A tyrosine on one strand of bacterial SsrA-binding protein is the landmark of this site. An arginine and a lysine flank it, and two leucines and a valine nearby offer further nonpolar surface.

Target sequence: MAQKEIVSNRKALRNYEVIETLEAGIVLTGTEIKSLRDHGGNLGDAYVIVSKGEGWLLNASIAPYRFGNIYNHEERRKRKLLLHRYELRKLEGKIAQKGMTLIPLGMFLSRGYVKVRLGCCRGKKAYDKRRTIIEREKEREVAAAMKRRHH

The starting design is a helical minibinder of 82 residues: MKTLKELFEEFKEKVGDDEDIQDFVEAIEAYDFDDKEDRKALLEFFKEFYDYAENSDFESIRSLAGIALQFIEALKEIEENE

Here is the predicted structure of the unmutated complex.
């Protein structure tokens, strides 16, 4: 059957323009899987980085599992994302653009396995800055063309 | 034919003491191999993991792709017989 959303990042959808999305697997412990199924999680302060060729989900909150013991998980530990190499390169290129950031938009159960929907996002203020930069680049190209015409 | 438990022991052996990839062992250990729903979830995990591992820049991770494929094949066979 279709995916079931278990966590939604409504704060991100309010504050950012989502340019592109990508789904990734995520490496979770047993207590984290149980906690997500029982309590859900919180992505409001979460973000994604690419570091040393790996994707990482940071600041995502998965509450300790109520029936967990001393082997329970750290609530906000970093978690590795399962991303293909070409996806990692694509994301690195996207976040190199000024005003772009990687935001987890939600977590979904797909046949019992948790996946994360990632958004390549732009802040609404950054959207205005990007448009201005593009217009200035176009102006520089026109100016360069005019200089060549005088030679 | 290898069981899921035998495959997991091989997986752990290949990971060894590599702290950078111990989280894969912990993730797989979270699944109950005797539970049908957990086996379905584990199959989806290994499909994602196989694609990730096969294409990794790291030899330690690439070396896990073969056993991940064996997990996929074993899990599919079990599903077909249930």

All structures and outcomes here are computational estimates, and none has been measured.

That tyrosine is target Y113. Binder helix 3 runs across it and target L82, helix 2 meets target V27 and K80, and the loop after helix 3 reaches target E54 and R85. Each variant is built on the best design so far and compared with it, beginning with the starting design.

## Variant 1: E44D and F58I

When introduced into this binder, E44D and F58I are predicted to impair binding severely. Binder E44, on helix 3, lies against target R111 and Y113 and forms a salt bridge with R111, while loop residue F58 rests on target E54. The variant has no reliable docked position. A shorter acid may fall short of the arginine, and isoleucine offers less surface than phenylalanine, but the two effects cannot be separated. Neither mutation is kept.

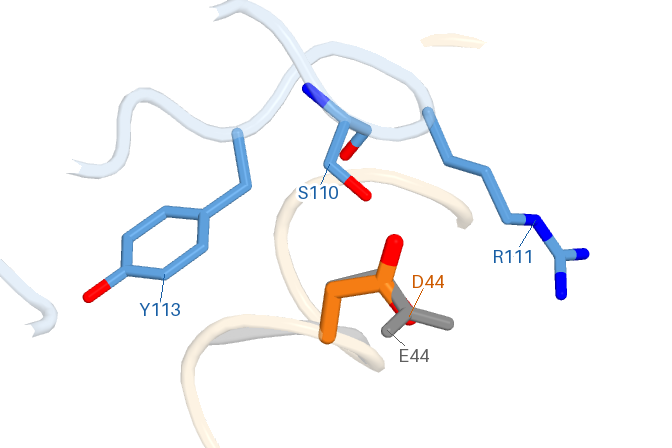
E44D, overlaid on the earlier design's pose near target S110, R111 and Y113, with the old side chain gray, the new one orange and target residues blue. Each close-up shows one of several predicted models, with close polar atoms joined by dashes; the description keeps to bonds found in a majority of the models.

## Variant 2: F45M

Consider F45M, which greatly worsens predicted binding. Binder F45, on helix 3, sits against target L82 and Y113, and with methionine the complex cannot be placed with confidence. Both side chains are hydrophobic, so the flat, rigid shape of the ring probably matters. F45 stays.

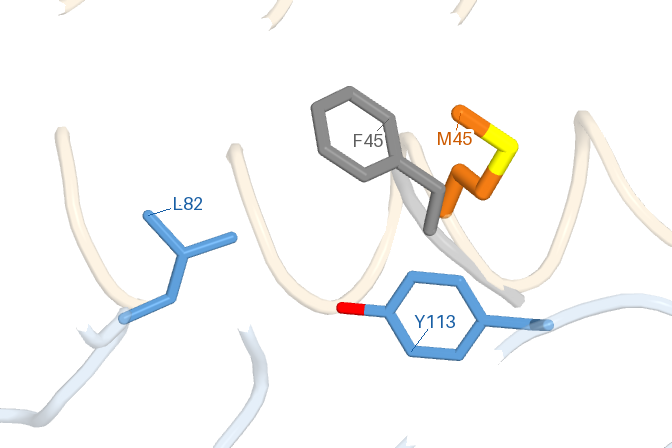
F45M beside target L82 and Y113.

## Variant 3: F24V and F45I

The modelled interaction between the target and the F24V/F45I variant suffers badly. Binder F24, on helix 2, covers target V27 and K80, while F45 covers L82 and Y113. Smaller, branched side chains plausibly leave gaps here and suit helices less well, and no dependable pose emerges. Either mutation could be responsible, and both are dropped.

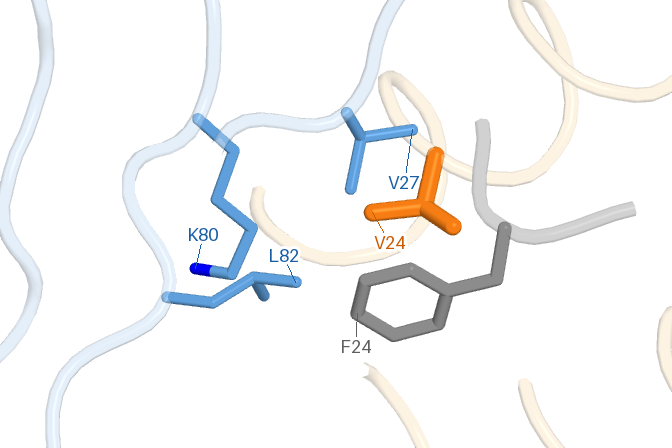
F24V beside target V27, K80 and L82.

## Variant 4: A41M

When introduced into this binder, A41M sharply impairs predicted binding. Binder A41, on helix 3, nestles against target G112, a loop residue with no side chain. Such a close approach to the backbone likely leaves no room for methionine, although the variant's placement is too uncertain to show a clash. The alanine remains.

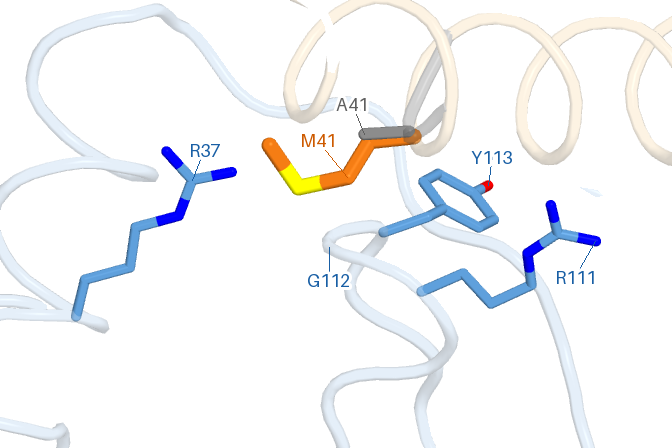
A41M overlaid on the earlier design's pose, near target R37, R111, G112 and Y113.

## Variant 5: Y52R

Consider Y52R, which is expected to make binding much worse. Binder Y52, on helix 3, hydrogen-bonds to target E54 and lies against both that residue and L82. Arginine could in principle pair with the glutamate, yet it yields no trustworthy pose. The position seems to need a ring for the leucine as well as a polar tip, so Y52 stays.

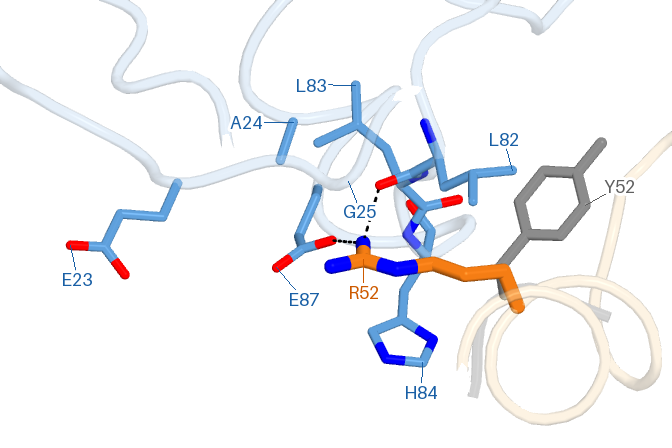
Y52R among target E23, A24, G25, L82, L83, H84 and E87.

## Variant 6: E44P

The predicted interaction between the target and the E44P variant suffers heavily. Proline cannot reproduce the glutamate's salt bridge to target R111 or its reach along Y113, and it may also distort binder helix 3. The docking becomes uncertain, and the mutation is discarded.

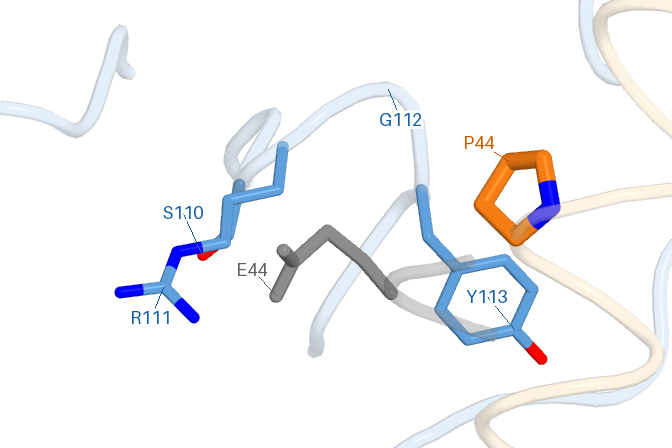
E44P beside target S110, R111, G112 and Y113.

## Variant 7: K40L

When introduced into this binder, K40L is predicted to weaken binding greatly. Binder K40, on helix 3, only grazes target R111, yet with leucine there is no convincing pose. A hydrophobic side chain may be ill suited to this charged edge, but so slight a contact does not explain so large a drop. K40 is retained.

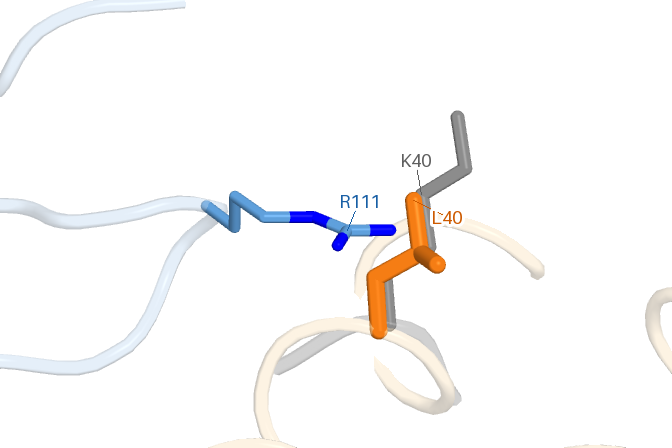
K40L overlaid on the earlier design's pose, near target R111.

## Variant 8: E48A

Consider E48A, which worsens computed binding by a wide margin. Binder E48, on helix 3, lies against target Y113 and forms a salt bridge with K115. Alanine has no charge and little surface, and the variant does not settle reliably on the target. This suggests that the lysine needs an acidic partner. The mutation is not kept.

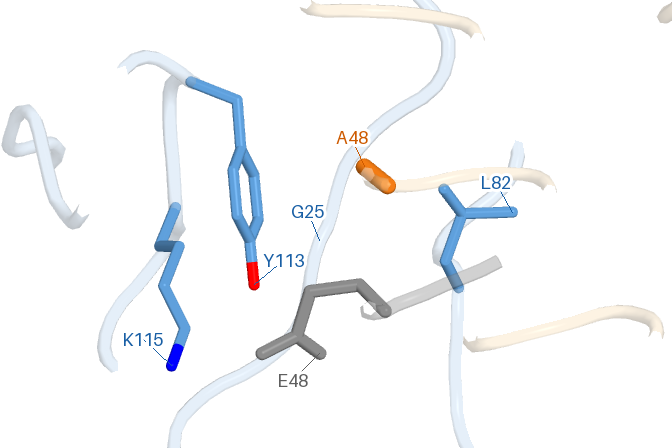
E48A beside target G25, L82, Y113 and K115.

## Variant 9: F49Y

The interaction between the target and the F49Y variant is predicted to suffer severely. Binder F49, on helix 3, presses against target L82. Tyrosine adds only a hydroxyl, but the binding arrangement becomes unclear. That group may crowd the contact or be buried without a hydrogen-bond partner. F49 stays.

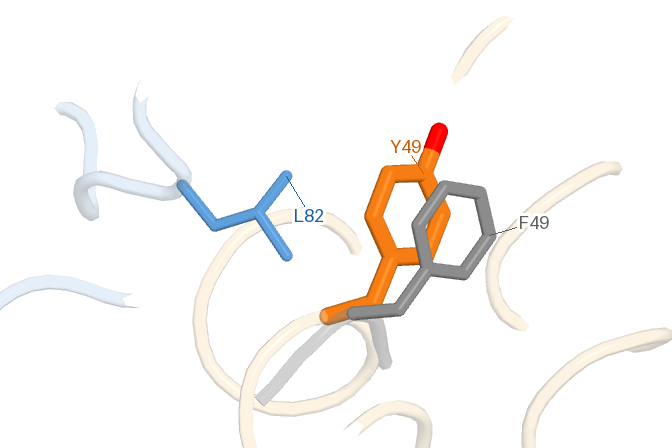
F49Y overlaid on the earlier design's pose, near target L82.

## Variant 10: F24M and K40Q

When introduced into this binder, F24M and K40Q strongly impair modelled binding. The first removes the ring that covers target V27 and K80, and the second neutralizes a side chain that just brushes R111. No credible pose results. Losing the ring is a plausible cause, but K40L shows that position 40 can matter too. Both mutations are dropped.

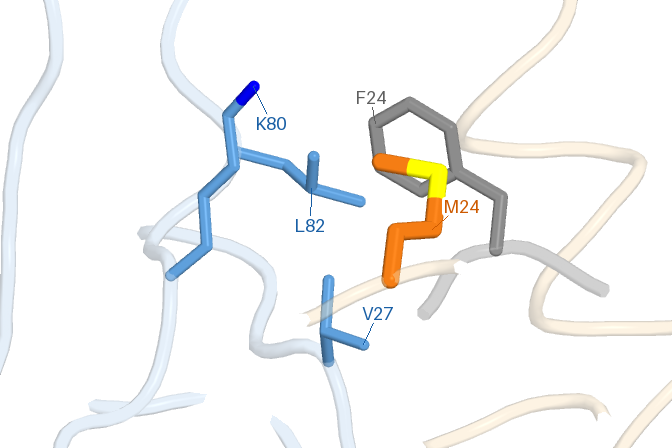
F24M beside target V27, K80 and L82.

## Variant 11: E44K and D57E

Consider E44K with D57E, a pair expected to worsen binding drastically. Binder E44 and loop residue D57 form salt bridges with target R111 and R85, respectively. Lysine would confront R111 with a like charge, whereas D57E only lengthens an acid. Repulsion is the likelier explanation, but the pose is unresolved and neither mutation is isolated. Neither is kept.

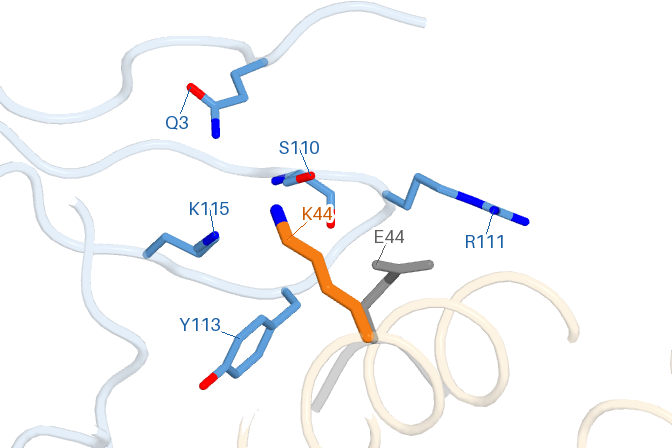
E44K overlaid on the earlier design's pose, near target Q3, S110, R111, Y113 and K115.

## Variant 12: A27N

The predicted interaction between the target and the A27N variant suffers. Binder A27, on helix 2, makes only glancing contact with target V27 and L28. Asparagine packs against both and hydrogen-bonds to the L28 backbone, so the contacts alone do not explain the decline. Partly burying an amide, or losing alanine's preference for helices, may cost more than the bond returns. A27 remains.

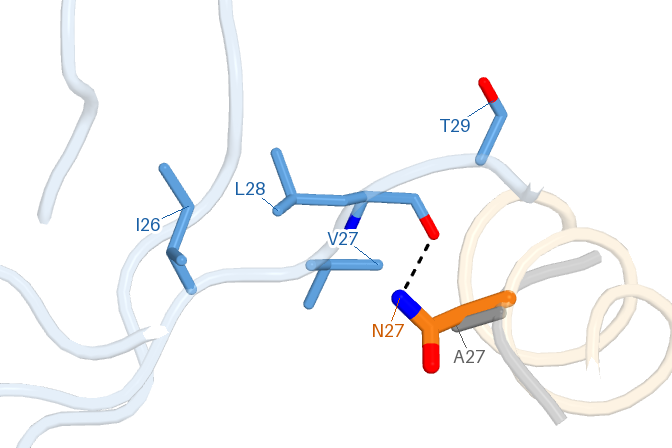
A27N beside target I26, V27, L28 and T29.

## Variant 13: E44N

When introduced into this binder, E44N causes a large loss of predicted binding. Asparagine is shorter than glutamate and uncharged, so it cannot keep the salt bridge with target R111, and the binder's placement becomes doubtful. Together with the aspartate, proline and lysine variants, this suggests that position 44 needs negative charge and perhaps glutamate's length as well. E44 stays.

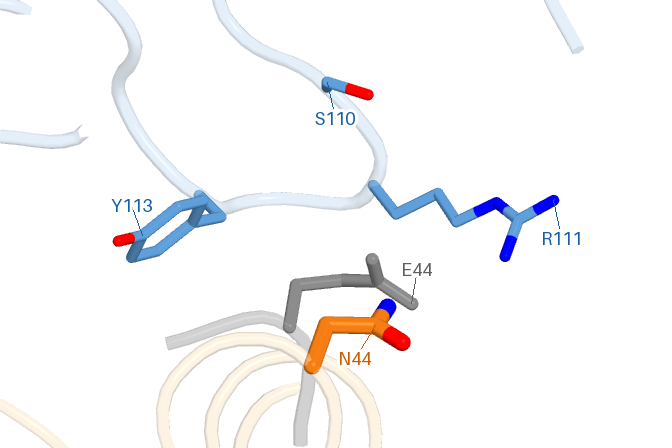
E44N beside target S110, R111 and Y113.

## Variant 14: S56H

Consider S56H, which greatly improves predicted binding. Binder S56, in the loop after helix 3, hardly reaches target E54, whereas histidine hydrogen-bonds to it. The longer side chain probably bridges a gap that serine cannot.

Other contacts shift too. Binder E48 now packs against target K115, while binder N55 loses its hydrogen bond and packing with target H84, and binder F58 leaves target E54. S56H is carried forward as the best design so far.

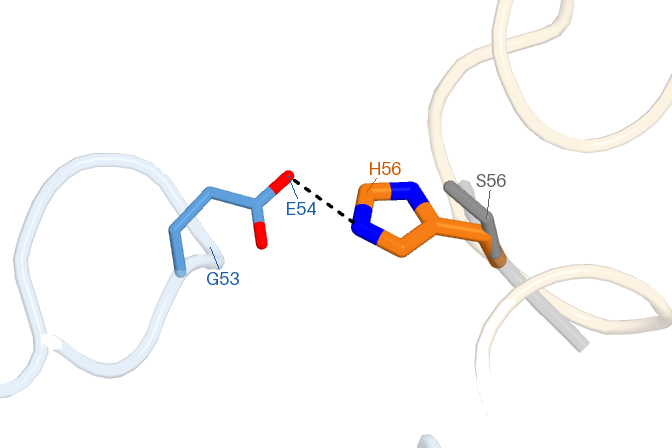
S56H beside target G53 and E54.

## Variant 15: E48D and N55S

The modelled interaction between the target and the E48D/N55S variant benefits. Like the glutamate before it, binder D48 packs against target Y113 and forms a salt bridge with K115. It gives up packing on K115 but gains contact with L82 and hydrogen bonds to Y113 and the G25 backbone. The shorter acid appears to fit more snugly while keeping the charge that alanine lacks.

At the end of helix 3, binder N55 rests on target R85. Serine keeps that contact, adds target H84 and hydrogen-bonds to the R85 backbone. The binder's own E54 also gains a hydrogen bond to target H84, and binder H56 now packs against target E54. The gain cannot be assigned to either mutation alone. Both join S56H in the best design so far.

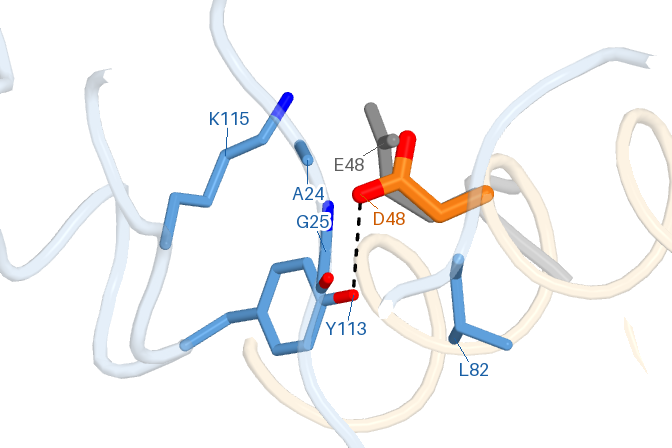
E48D beside target A24, G25, L82, Y113 and K115.

## Variant 16: K40E and D51G

When introduced into this binder, K40E and D51G have little effect on predicted binding. On helix 3, position 40 skims target R111 and position 51 skims target H84, both before and after. Binder E54 loses its hydrogen bond to H84, and binder S55 loses its packing on H84 and its bond to the R85 backbone, which suggests that these contacts are dispensable. Neither mutation is adopted.

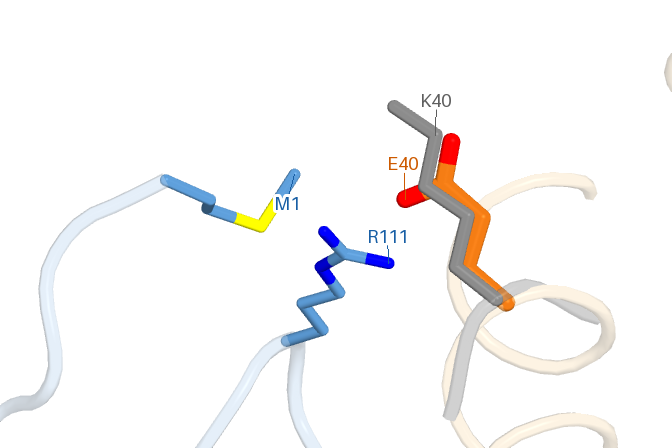
K40E near target M1 and R111.

## Variant 17: K40E and S63K

Consider K40E with S63K, a pair expected to leave binding about the same. Here binder E40 packs against target R111 and forms a salt bridge, where lysine scarcely touches it. Position 63, on helix 4, has no lasting target contact as serine or lysine. The new bridge may add little because binder E44 and E79 already pair with that arginine. The best design so far is unchanged.

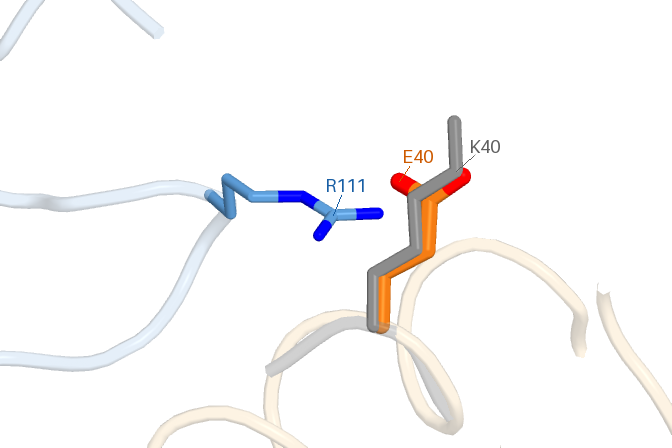
K40E beside target R111.

## Variant 18: D51G

The predicted interaction between the target and the D51G variant is essentially unaffected. Aspartate and glycine alike make only marginal contact with target H84. Binder E54 again loses its hydrogen bond to H84, and binder S55 no longer packs against target H84 or R85. This edge of the interface seems able to loosen at little cost. D51 is retained.

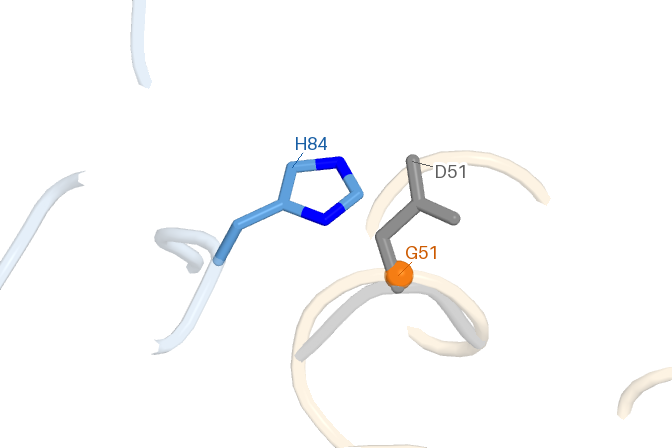
D51G near target H84.

## Variant 19: D23I and I67V

When introduced into this binder, D23I and I67V leave computed binding roughly unchanged. On helix 2, isoleucine keeps the aspartate's contact with target V27 but loses its salt bridge to K80. Position 67, on helix 4, has no consistent target contact either way. Binder D20 also loses its backbone hydrogen bond to K80, and binder S55 its packing on target R85. Nonpolar contact with V27 may offset these losses, or they may matter little. Neither mutation is kept.

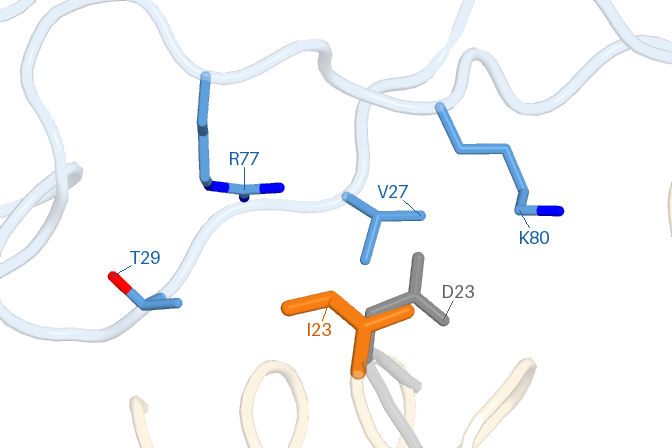
D23I among target V27, T29, R77 and K80.

## The best design overall

Variant 15, carrying E48D, N55S and S56H, is the best design. It is predicted to bind far better than the starting design, and its interface is modelled with confidence.

Final sequence: MKTLKELFEEFKEKVGDDEDIQDFVEAIEAYDFDDKEDRKALLEFFKDFYDYAESHDFESIRSLAGIALQFIEALKEIEENE

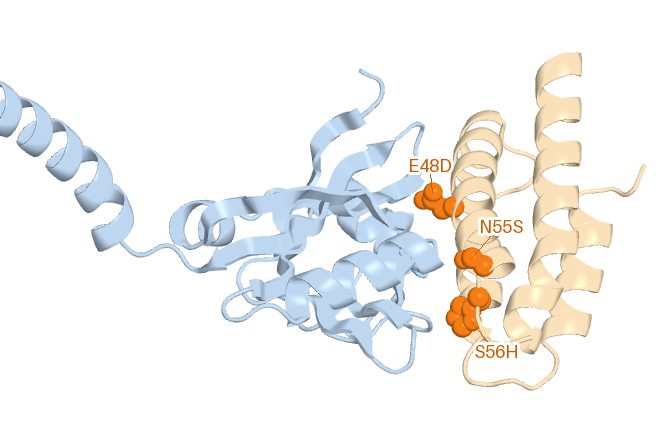
The whole final complex, with the target pale blue, the binder pale orange and the side chains that differ from the start shown as orange spheres.

## What the target wants

The predictions favor an aromatic core on binder helix 3, with F45 against target L82 and Y113, F49 against L82, and Y52 joining that patch to target E54. F24 on helix 2 extends the core to target V27 and K80, although it is only ever changed alongside another position. Binder position 41 appears to need a small side chain opposite target G112.

Around this core, the predictions favor glutamate at binder position 44 for target R111 and an acid at 48 for target K115. Aspartate at 48, together with serine at 55 against target H84 and R85, does best. Histidine at 56, hydrogen-bonded to target E54, gives the largest predicted gain. Binder D57 and E79 supply further salt bridges to target R85 and R111, though their individual worth is untested.

Binder position 51 tolerates glycine, and the paired variants suggest some freedom at 23, 63 and 67. Position 40 accepts lysine or, in the improved design, glutamate. The predictions argue against replacing the core rings, adding a hydroxyl at 49 or bulk at 41, removing the negative charge at 44 or 48, and placing leucine at 40 or asparagine at 27.